# Antibody Fv design against a PD-(D/E)XK nuclease family protein

The target is an Amycolatopsis PD-(D/E)XK nuclease family protein, or possibly one domain of it.

Target (residues unprefixed): MTAGTAATADAITGLLTGYTFTWTNEGELAGQLAAVLSAAGIDVRREARLGPRCRIDLLTGRVGIEVKVKGTAEDVARQLQRYAATGAVDELVLATTRAAHRDMPAELGGVPVTVAYLVHLA

Starting Fv (heavy chain H:, light chain L:, each numbered sequentially): VH: QVQLQQPGAEVVKPGASVRLSCKASGYTLTSPWMNWVKQRPGQGLEWIGNINLRDGVTNHNEKFKSKATLTADTSSSTAYMQLSSLTSDDSAVYYCARPYRGPYGFPYWGQGTTLTVSS VL: DVQMTQSPASLSVSVGETVTITCRASENIGNALAWYQQKQGKSPQLLVYAASKLEAGVPSRFSGSGSGTQYSLKINSLQSEDFGSYYCQHDEYPPYTFGSGTKLEIK

Modelled complex:
Amino acid sequence: MTAGTAATADAITGLLTGYTFTWTNEGELAGQLAAVLSAAGIDVRREARLGPRCRIDLLTGRVGIEVKVKGTAEDVARQLQRYAATGAVDELVLATTRAAHRDMPAELGGVPVTVAYLVHLA
Amino acid sequence: QVQLQQPGAEVVKPGASVRLSCKASGYTLTSPWMNWVKQRPGQGLEWIGNINLRDGVTNHNEKFKSKATLTADTSSSTAYMQLSSLTSDDSAVYYCARPYRGPYGFPYWGQGTTLTVSS
Amino acid sequence: DVQMTQSPASLSVSVGETVTITCRASENIGNALAWYQQKQGKSPQLLVYAASKLEAGVPSRFSGSGSGTQYSLKINSLQSEDFGSYYCQHDEYPPYTFGSGTKLEIK
Repeated sequence: MTAGTAATADAITGLLTGYTFTWTNEGELAGQLAAVLSAAGIDVRREARLGPRCRIDLLTGRVGIEVKVKGTAEDVARQLQRYAATGAVDELVLATTRAAHRDMPAELGGVPVTVAYLVHLA
Repeated sequence: QVQLQQPGAEVVKPGASVRLSCKASGYTLTSPWMNWVKQRPGQGLEWIGNINLRDGVTNHNEKFKSKATLTADTSSSTAYMQLSSLTSDDSAVYYCARPYRGPYGFPYWGQGTTLTVSS
Repeated sequence: DVQMTQSPASLSVSVGETVTITCRASENIGNALAWYQQKQGKSPQLLVYAASKLEAGVPSRFSGSGSGTQYSLKINSLQSEDFGSYYCQHDEYPPYTFGSGTKLEIK
């Protein structure tokens, strides 16, 4: 890890997109992502709080990672915007299996958004 | 190399308002959040709130929600905090503080502005 | 909001002694805890982040530990430059509350 910082969104995205995954639900996929990050020496917290009633799938430092296997791009964008507004994150990564999510805006609520498009292992 | 520049001192009368500034420099691809912290003489640190320098979204400690108004000028990377209806309880050092590229905690602090509310 | 209870409020100790300062969070905050040192008239300086990781340039005689709701900062073999005030801070999500502080003074 860099001194005094967690891994960047770009580093996380580069790492995750180098793998293929299998899943039946978002929880399983999030577990696989956490395992990949942990094996790379990146401290990650699952189901991390961003507020009293606001949780994100994975958090490392102030980089939030939300895992999606379904949902409209519009609903996902609204969810990410709520996360951005909490003040608890500096960057967001959308780890998604949906091609429709790849065109997510590069910034939501003043927070950069990076898309990690995940590929299924047949 | 990140620098947070604050004026050293401000003296104001009770009942007035004051706007404190914090200018960030040497800072790219880092956290958009600027944090403000109060410290009364001989007392501990209190988190006031933060502001996103890109879009002006704020979060406040509830204690300071009516006292402190946070704004920002995104073009100059400058955060402002206006304190209203000043009393002697507002006499304090006010710091701005900021993470470097998503760290836990605040590795970067301004030198603080000493506000004196004096009749 | 998460409340941080820090103890002791002050310590009077001699150079060479070992000191432990504690913080208790009102809720589980995992490793989202930082420790700061503040010298008289100066800005706070980050010592420890993520409960146990030392900020660059911080001497190895400092160490942080704990998780969940209980955390400690330990200073082994105190040096004269270590006197000042110490604060813990919850940094999971706003509000980022501080402990009340510990003033470390020369005996």

All structures and binding outcomes here are computed predictions rather than measurements.

## Step 1: N to W at position H:52

H:N52, in CDR-H2, hydrogen-bonds to the backbone of target residues G109 and G110 and rests against G110. Tryptophan here is predicted to impair binding severely. No reliable pose emerges, perhaps because the bulky ring cannot reproduce those close polar contacts. The starting design remains the template, the best design so far, on which each step builds.

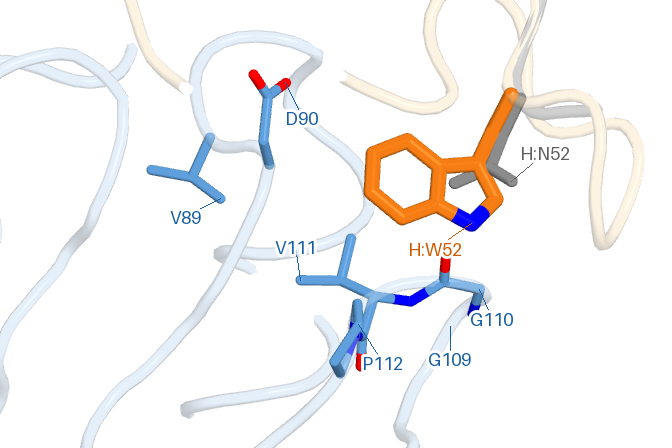
H:N52W on the template's pose near G109 and G110, with the old side chain gray, the new one orange and target residues blue. Throughout, dashed lines are the polar contacts of just the one model drawn; the text goes by what most predictions agree on, which may be fewer bonds.

## Step 2: Y to I at position H:104, Y to F at position L:93

H:Y104, in CDR-H3, lies against G61. L:Y93, in CDR-L3, covers R49, L50, G51 and P52 and hydrogen-bonds to R49.

Predicted binding is essentially unchanged, so the template stays. Both replacements preserve the packing, although the hydrogen bond to R49 goes and H:S31 no longer packs against D90. Neither tyrosine hydroxyl seems essential here.

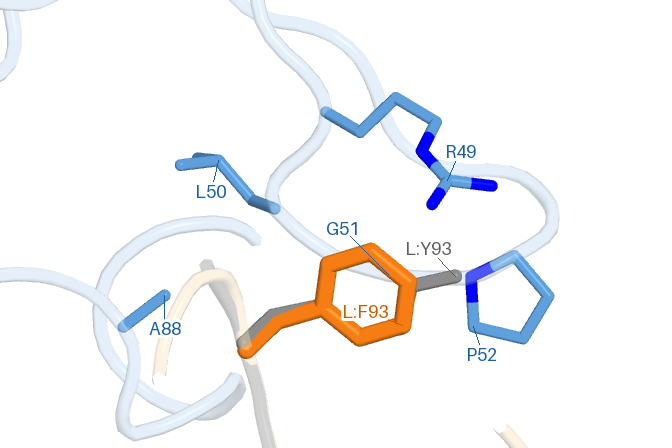
L:Y93F beside R49, L50, G51 and P52.

## Step 3: N to E at position L:28, G to D at position L:30

In CDR-L1, the backbone of L:N28 hydrogen-bonds to R49, while L:G30 only grazes R45.

The pair is predicted to impair binding sharply and is dropped. The complex cannot be modelled with confidence. Acids might seem to suit these arginines, but L:E27 and L:E92 already pair with them, so more negative charge may crowd the patch.

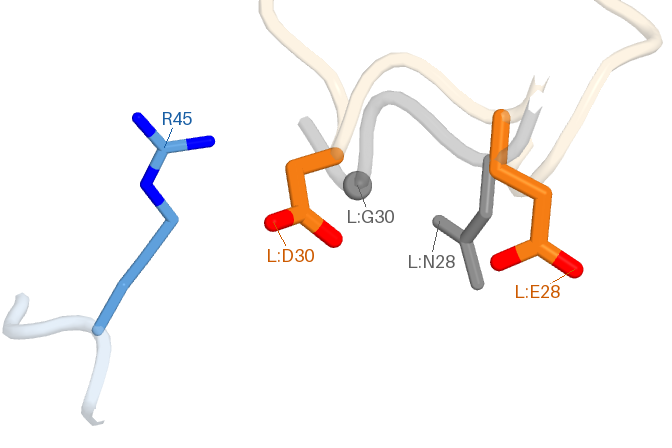
L:N28E and L:G30D with R45.

## Step 4: N to T at position H:52, Y to L at position L:93

H:N52 holds the backbone of G109 and G110, and L:Y93 spans R49 through P52.

Together the changes are predicted to impair binding heavily, and neither is kept. The pose is uncertain. Threonine may fall short of the backbone, and leucine lacks a flat ring, but their effects cannot be separated.

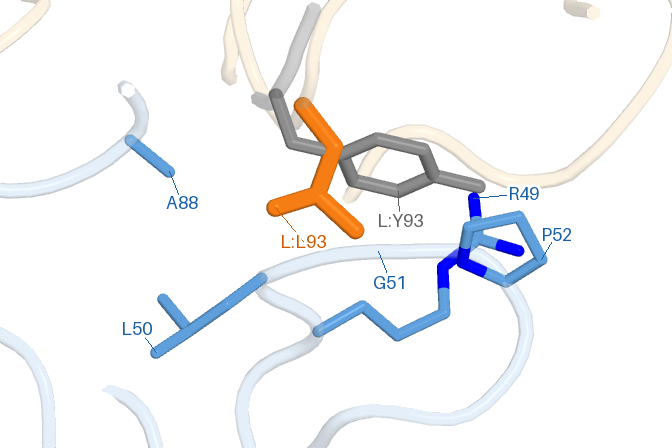
L:Y93L on the template's pose, beside R49 through P52.

## Step 5: N to D at position H:59

H:N59, in CDR-H2, hydrogen-bonds to the backbone of A85 in a target helix.

Though similar in shape, aspartate is predicted to impair binding greatly and is discarded. No dependable pose is found. Aspartate cannot donate a hydrogen bond, and its charge would probably be unwelcome facing a backbone carbonyl.

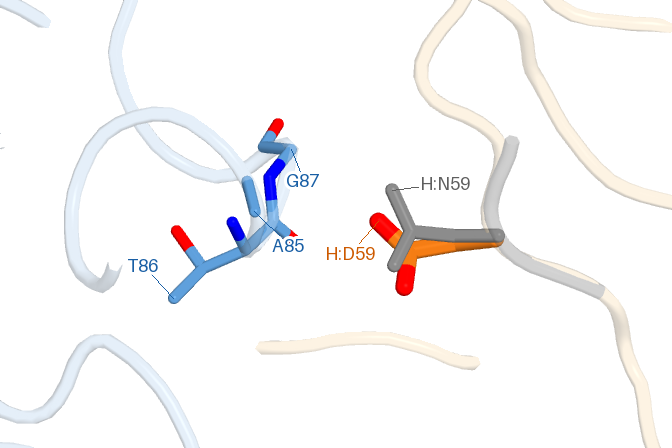
H:N59D on the template's pose, near A85, T86 and G87.

## Step 6: N to H at position H:59, G to N at position H:102

H:N59 bonds to A85, and H:G102, in CDR-H3, makes a backbone-to-backbone hydrogen bond with R62.

This combination is predicted to impair binding badly, leaving the template as it is. The Fv has no clear placement. Histidine may misalign the bond to A85, or a side chain at H:102 may obstruct the backbone's approach.

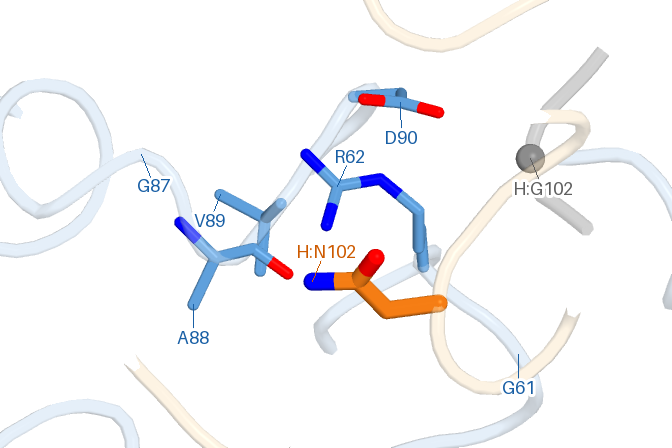
H:G102N on the template's pose, near G61, R62 and D90.

## Step 7: N to F at position H:59, Y to W at position L:93

H:N59 supplies a polar contact to A85, while L:Y93 lays its ring along R49 through P52.

The two changes are predicted to impair binding severely and are set aside. There is no trustworthy pose. Phenylalanine cannot hydrogen-bond to A85, and tryptophan may be too broad for its site; either could be responsible.

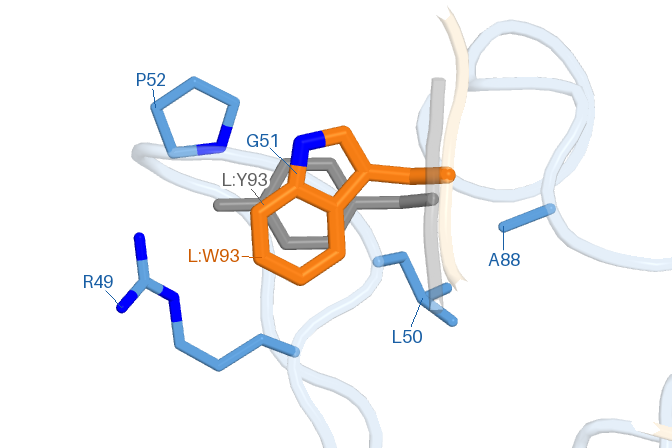
L:Y93W with R49, L50, G51 and P52.

## Step 8: G to D at position H:102

H:G102 meets R62 backbone to backbone.

Aspartate alone is predicted to impair binding by a wide margin and is not retained. The modelled placement is unreliable. Like step 6, this is consistent with little room for a side chain, and nearby D90 may also repel the acid.

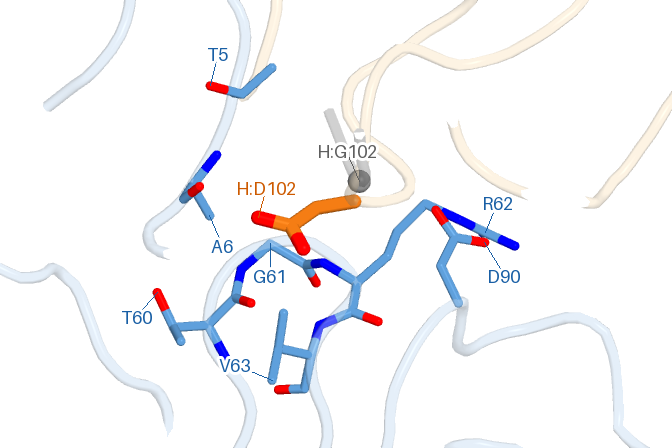
H:G102D on the template's pose, near G61, R62 and D90.

## Step 9: N to G at position H:52

H:N52 reaches the target loop at G109 and G110.

Removing the side chain is predicted to impair binding drastically, so asparagine stays. No convincing pose forms. With tryptophan and threonine variants also faring poorly, the site likely needs the amide's particular reach and hydrogen bonding.

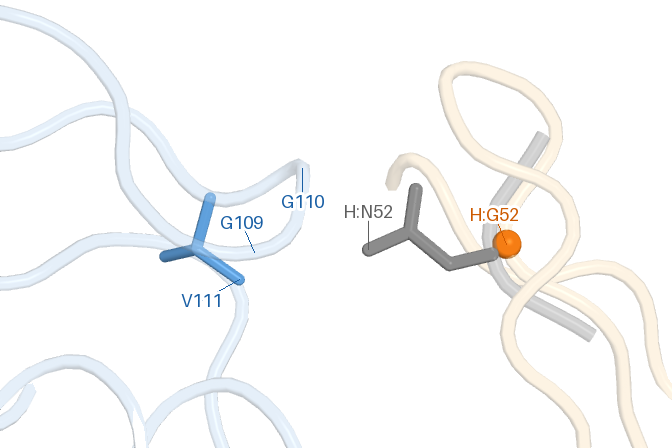
H:N52G with G109, G110 and V111.

## Step 10: Y to E at position L:93

L:Y93 bonds to R49 and lies across the residues that follow it.

Glutamate is predicted to impair binding strongly and is rejected. Its contacts cannot be reliably assigned. Since phenylalanine is tolerated in step 2, the ring's packing probably matters more than a possible charge pair with R49.

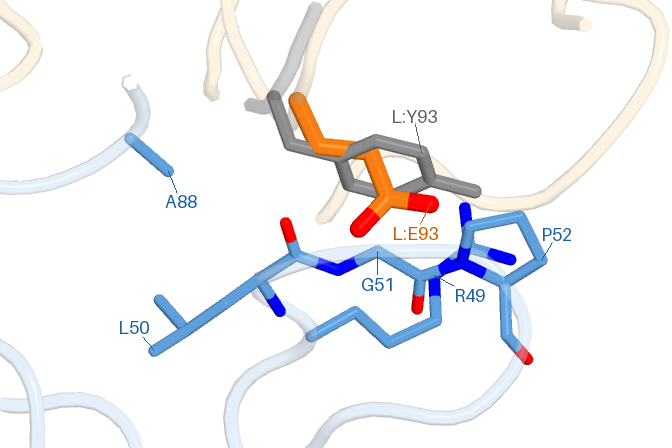
L:Y93E on the template's pose, beside R49 through P52.

## Step 11: P to N at position L:94

L:P94, in CDR-L3, sits against G87.

The change is predicted to impair binding profoundly, and the template keeps proline. The variant yields no credible pose. Proline's rigidity may shape the loop that presents L:E92 and L:Y93 to the target.

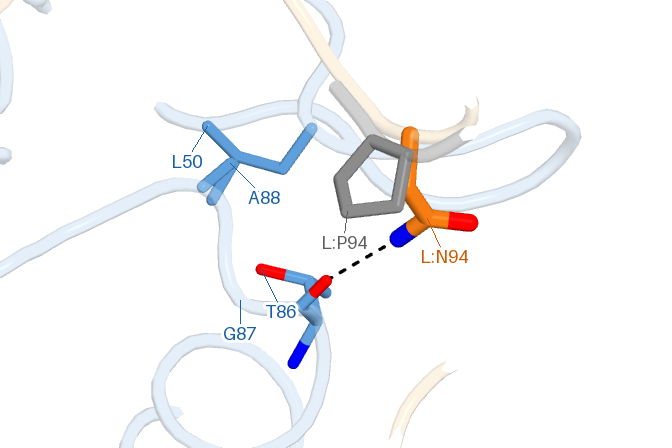
L:P94N with L50, T86, G87 and A88.

## Step 12: R to H at position H:101, Y to R at position H:104

In CDR-H3, H:R101 touches T8 and forms a salt bridge with E91, while H:Y104 rests on G61.

The pair is predicted to improve binding and becomes the template. H:H101 packs against D90 and E91, and H:R104 adds a hydrogen bond to the backbone of G61. The salt bridge and T8 contact disappear, as does the packing of H:S31 on D90 and H:D55 on G109. A closer fit may outweigh these losses, but neither change can be credited alone.

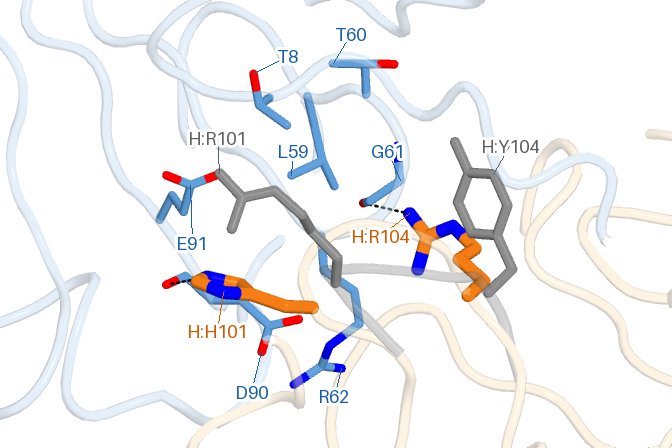
H:R101H and H:Y104R with T8, G61, D90 and E91.

## Step 13: W to F at position H:33, Y to F at position L:93

H:W33, in CDR-H1, packs against G87 and hydrogen-bonds to the backbone of V89. L:Y93 now contacts R49, L50 and G51.

These changes are predicted to impair binding greatly and are not carried forward. Both rings still pack, with L:F93 also reaching P52, but the V89 bond is gone. H:N52 also loses G110, and H:R54 loses its salt bridge with E107. Given step 2, losing the tryptophan is the likelier cause, though it is not tested alone.

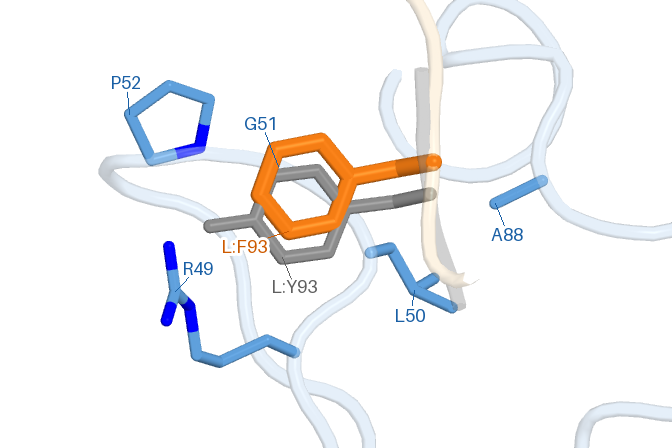
L:Y93F against R49, L50, G51 and P52.

## Step 14: N to R at position H:50

H:N50, in CDR-H2, makes only a faint contact with G87.

Arginine is predicted to impair binding severely, so the template stands. No pose is well supported. The long, charged side chain may not fit here, particularly with the target's R62 nearby.

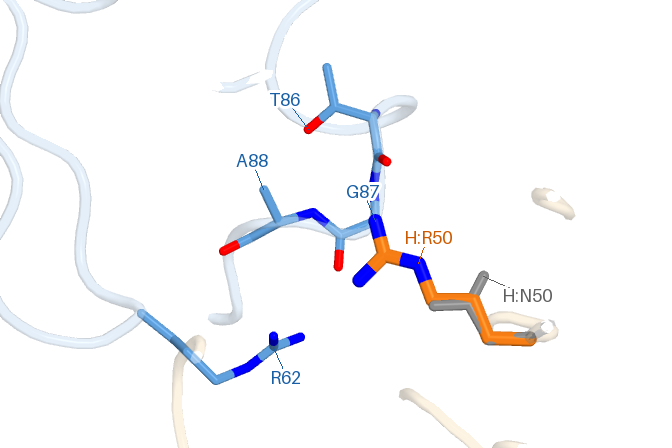
H:N50R on the template's pose, near R62 and G87.

## Step 15: S to A at position H:31

H:S31, in CDR-H1, hydrogen-bonds to D90.

Alanine leaves predicted binding about level and is not adopted. It only brushes D90, and H:H101 and H:G102 lose their contacts with that residue. H:R104 gains a bond to the backbone of A88 and packs against the like-charged R62. Gains and losses may roughly cancel.

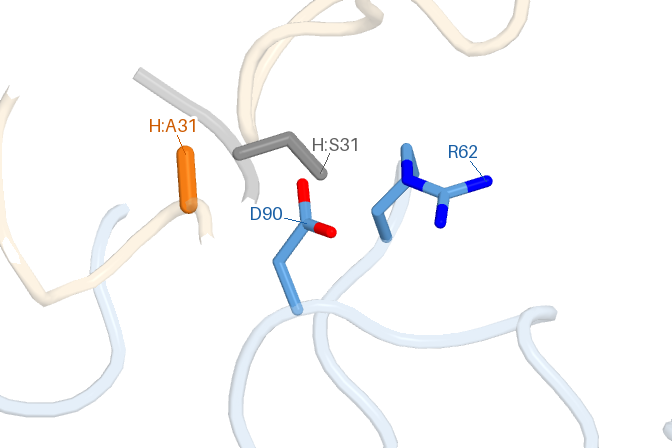
H:S31A with R62 and D90.

## Step 16: P to L at position H:103

H:P103, in CDR-H3, packs against A6 near the target's N-terminus.

Leucine is predicted to improve binding and joins the template. It keeps the A6 contact, while H:W33 gains packing on A85 and H:R104 loses its bond to G61. The contacts do not clearly explain the gain, though a more flexible loop may settle better.

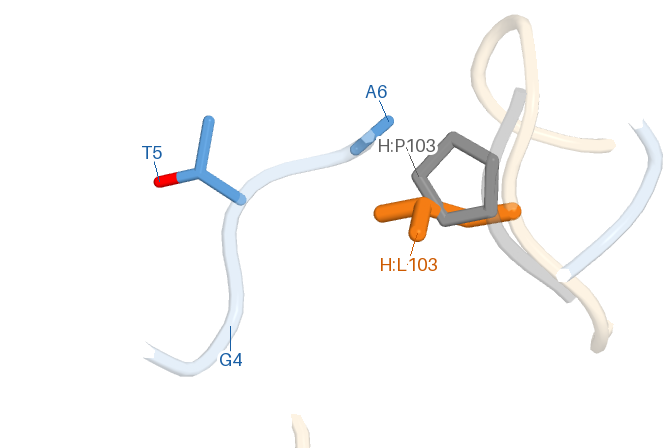
H:P103L with G4, T5 and A6.

## Step 17: G to A at position L:30, Y to F at position L:96

L:G30 skims R45. L:Y96, in CDR-L3, hydrogen-bonds to R62 and the backbone of G87.

Together the changes are predicted to improve binding, and both are kept. L:A30 packs against R45, whereas L:F96 loses both bonds and only lightly touches their partners. L:Y93 regains its bond to R49 and L:P94 reaches T86, while H:P99 leaves R62. The light chain may sit more snugly, but the individual contributions are unresolved.

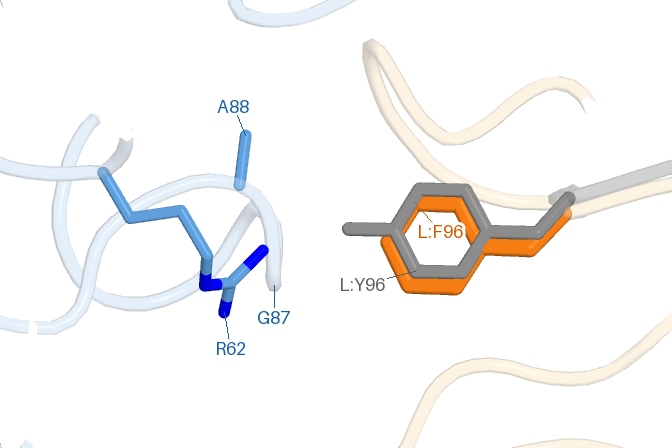
L:Y96F with R62, G87 and A88.

## The final design

The best design combines the changes from steps 12, 16 and 17. It has a confidently modelled interface and is predicted to bind far better than the starting Fv.

Final sequence: VH: QVQLQQPGAEVVKPGASVRLSCKASGYTLTSPWMNWVKQRPGQGLEWIGNINLRDGVTNHNEKFKSKATLTADTSSSTAYMQLSSLTSDDSAVYYCARPYHGLRGFPYWGQGTTLTVSS VL: DVQMTQSPASLSVSVGETVTITCRASENIANALAWYQQKQGKSPQLLVYAASKLEAGVPSRFSGSGSGTQYSLKINSLQSEDFGSYYCQHDEYPPFTFGSGTKLEIK

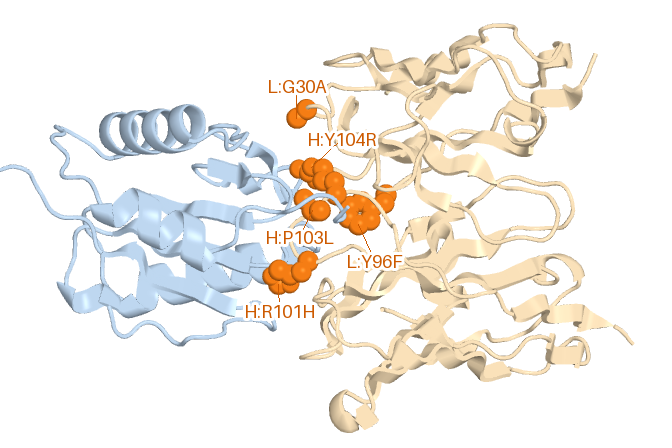
The final complex, with the target pale blue, the binder pale orange and side chains that differ from the start as orange spheres.

## What this target wants from a binder

The predictions favor well-fitted partners for the target's exposed backbone: asparagine at H:52 for G110, tryptophan at H:33 for V89, and glycine at H:102 for R62. They also favor keeping H:N59, although its initial bond to A85 is absent from the final model.

The stretch from R49 to P52 suits a tyrosine or phenylalanine ring at L:93, beside proline at L:94. Salt bridges from L:E27 and L:E92 to R49, L:K53 to D43, and H:R54 to E107 persist in the final model, but these positions are never varied.

CDR-H3 offers room for change. The predictions favor leucine at H:103 against A6, and histidine at H:101 together with arginine at H:104. They likewise favor a small alanine at L:30 paired with phenylalanine at L:96.

They disfavor aspartate at H:59 or H:102, glutamate at L:93, acids at L:28 and L:30 together, arginine at H:50, and making H:52 much larger or smaller. Local shape and backbone hydrogen bonding appear to be better guides here than adding charge opposite to the target's.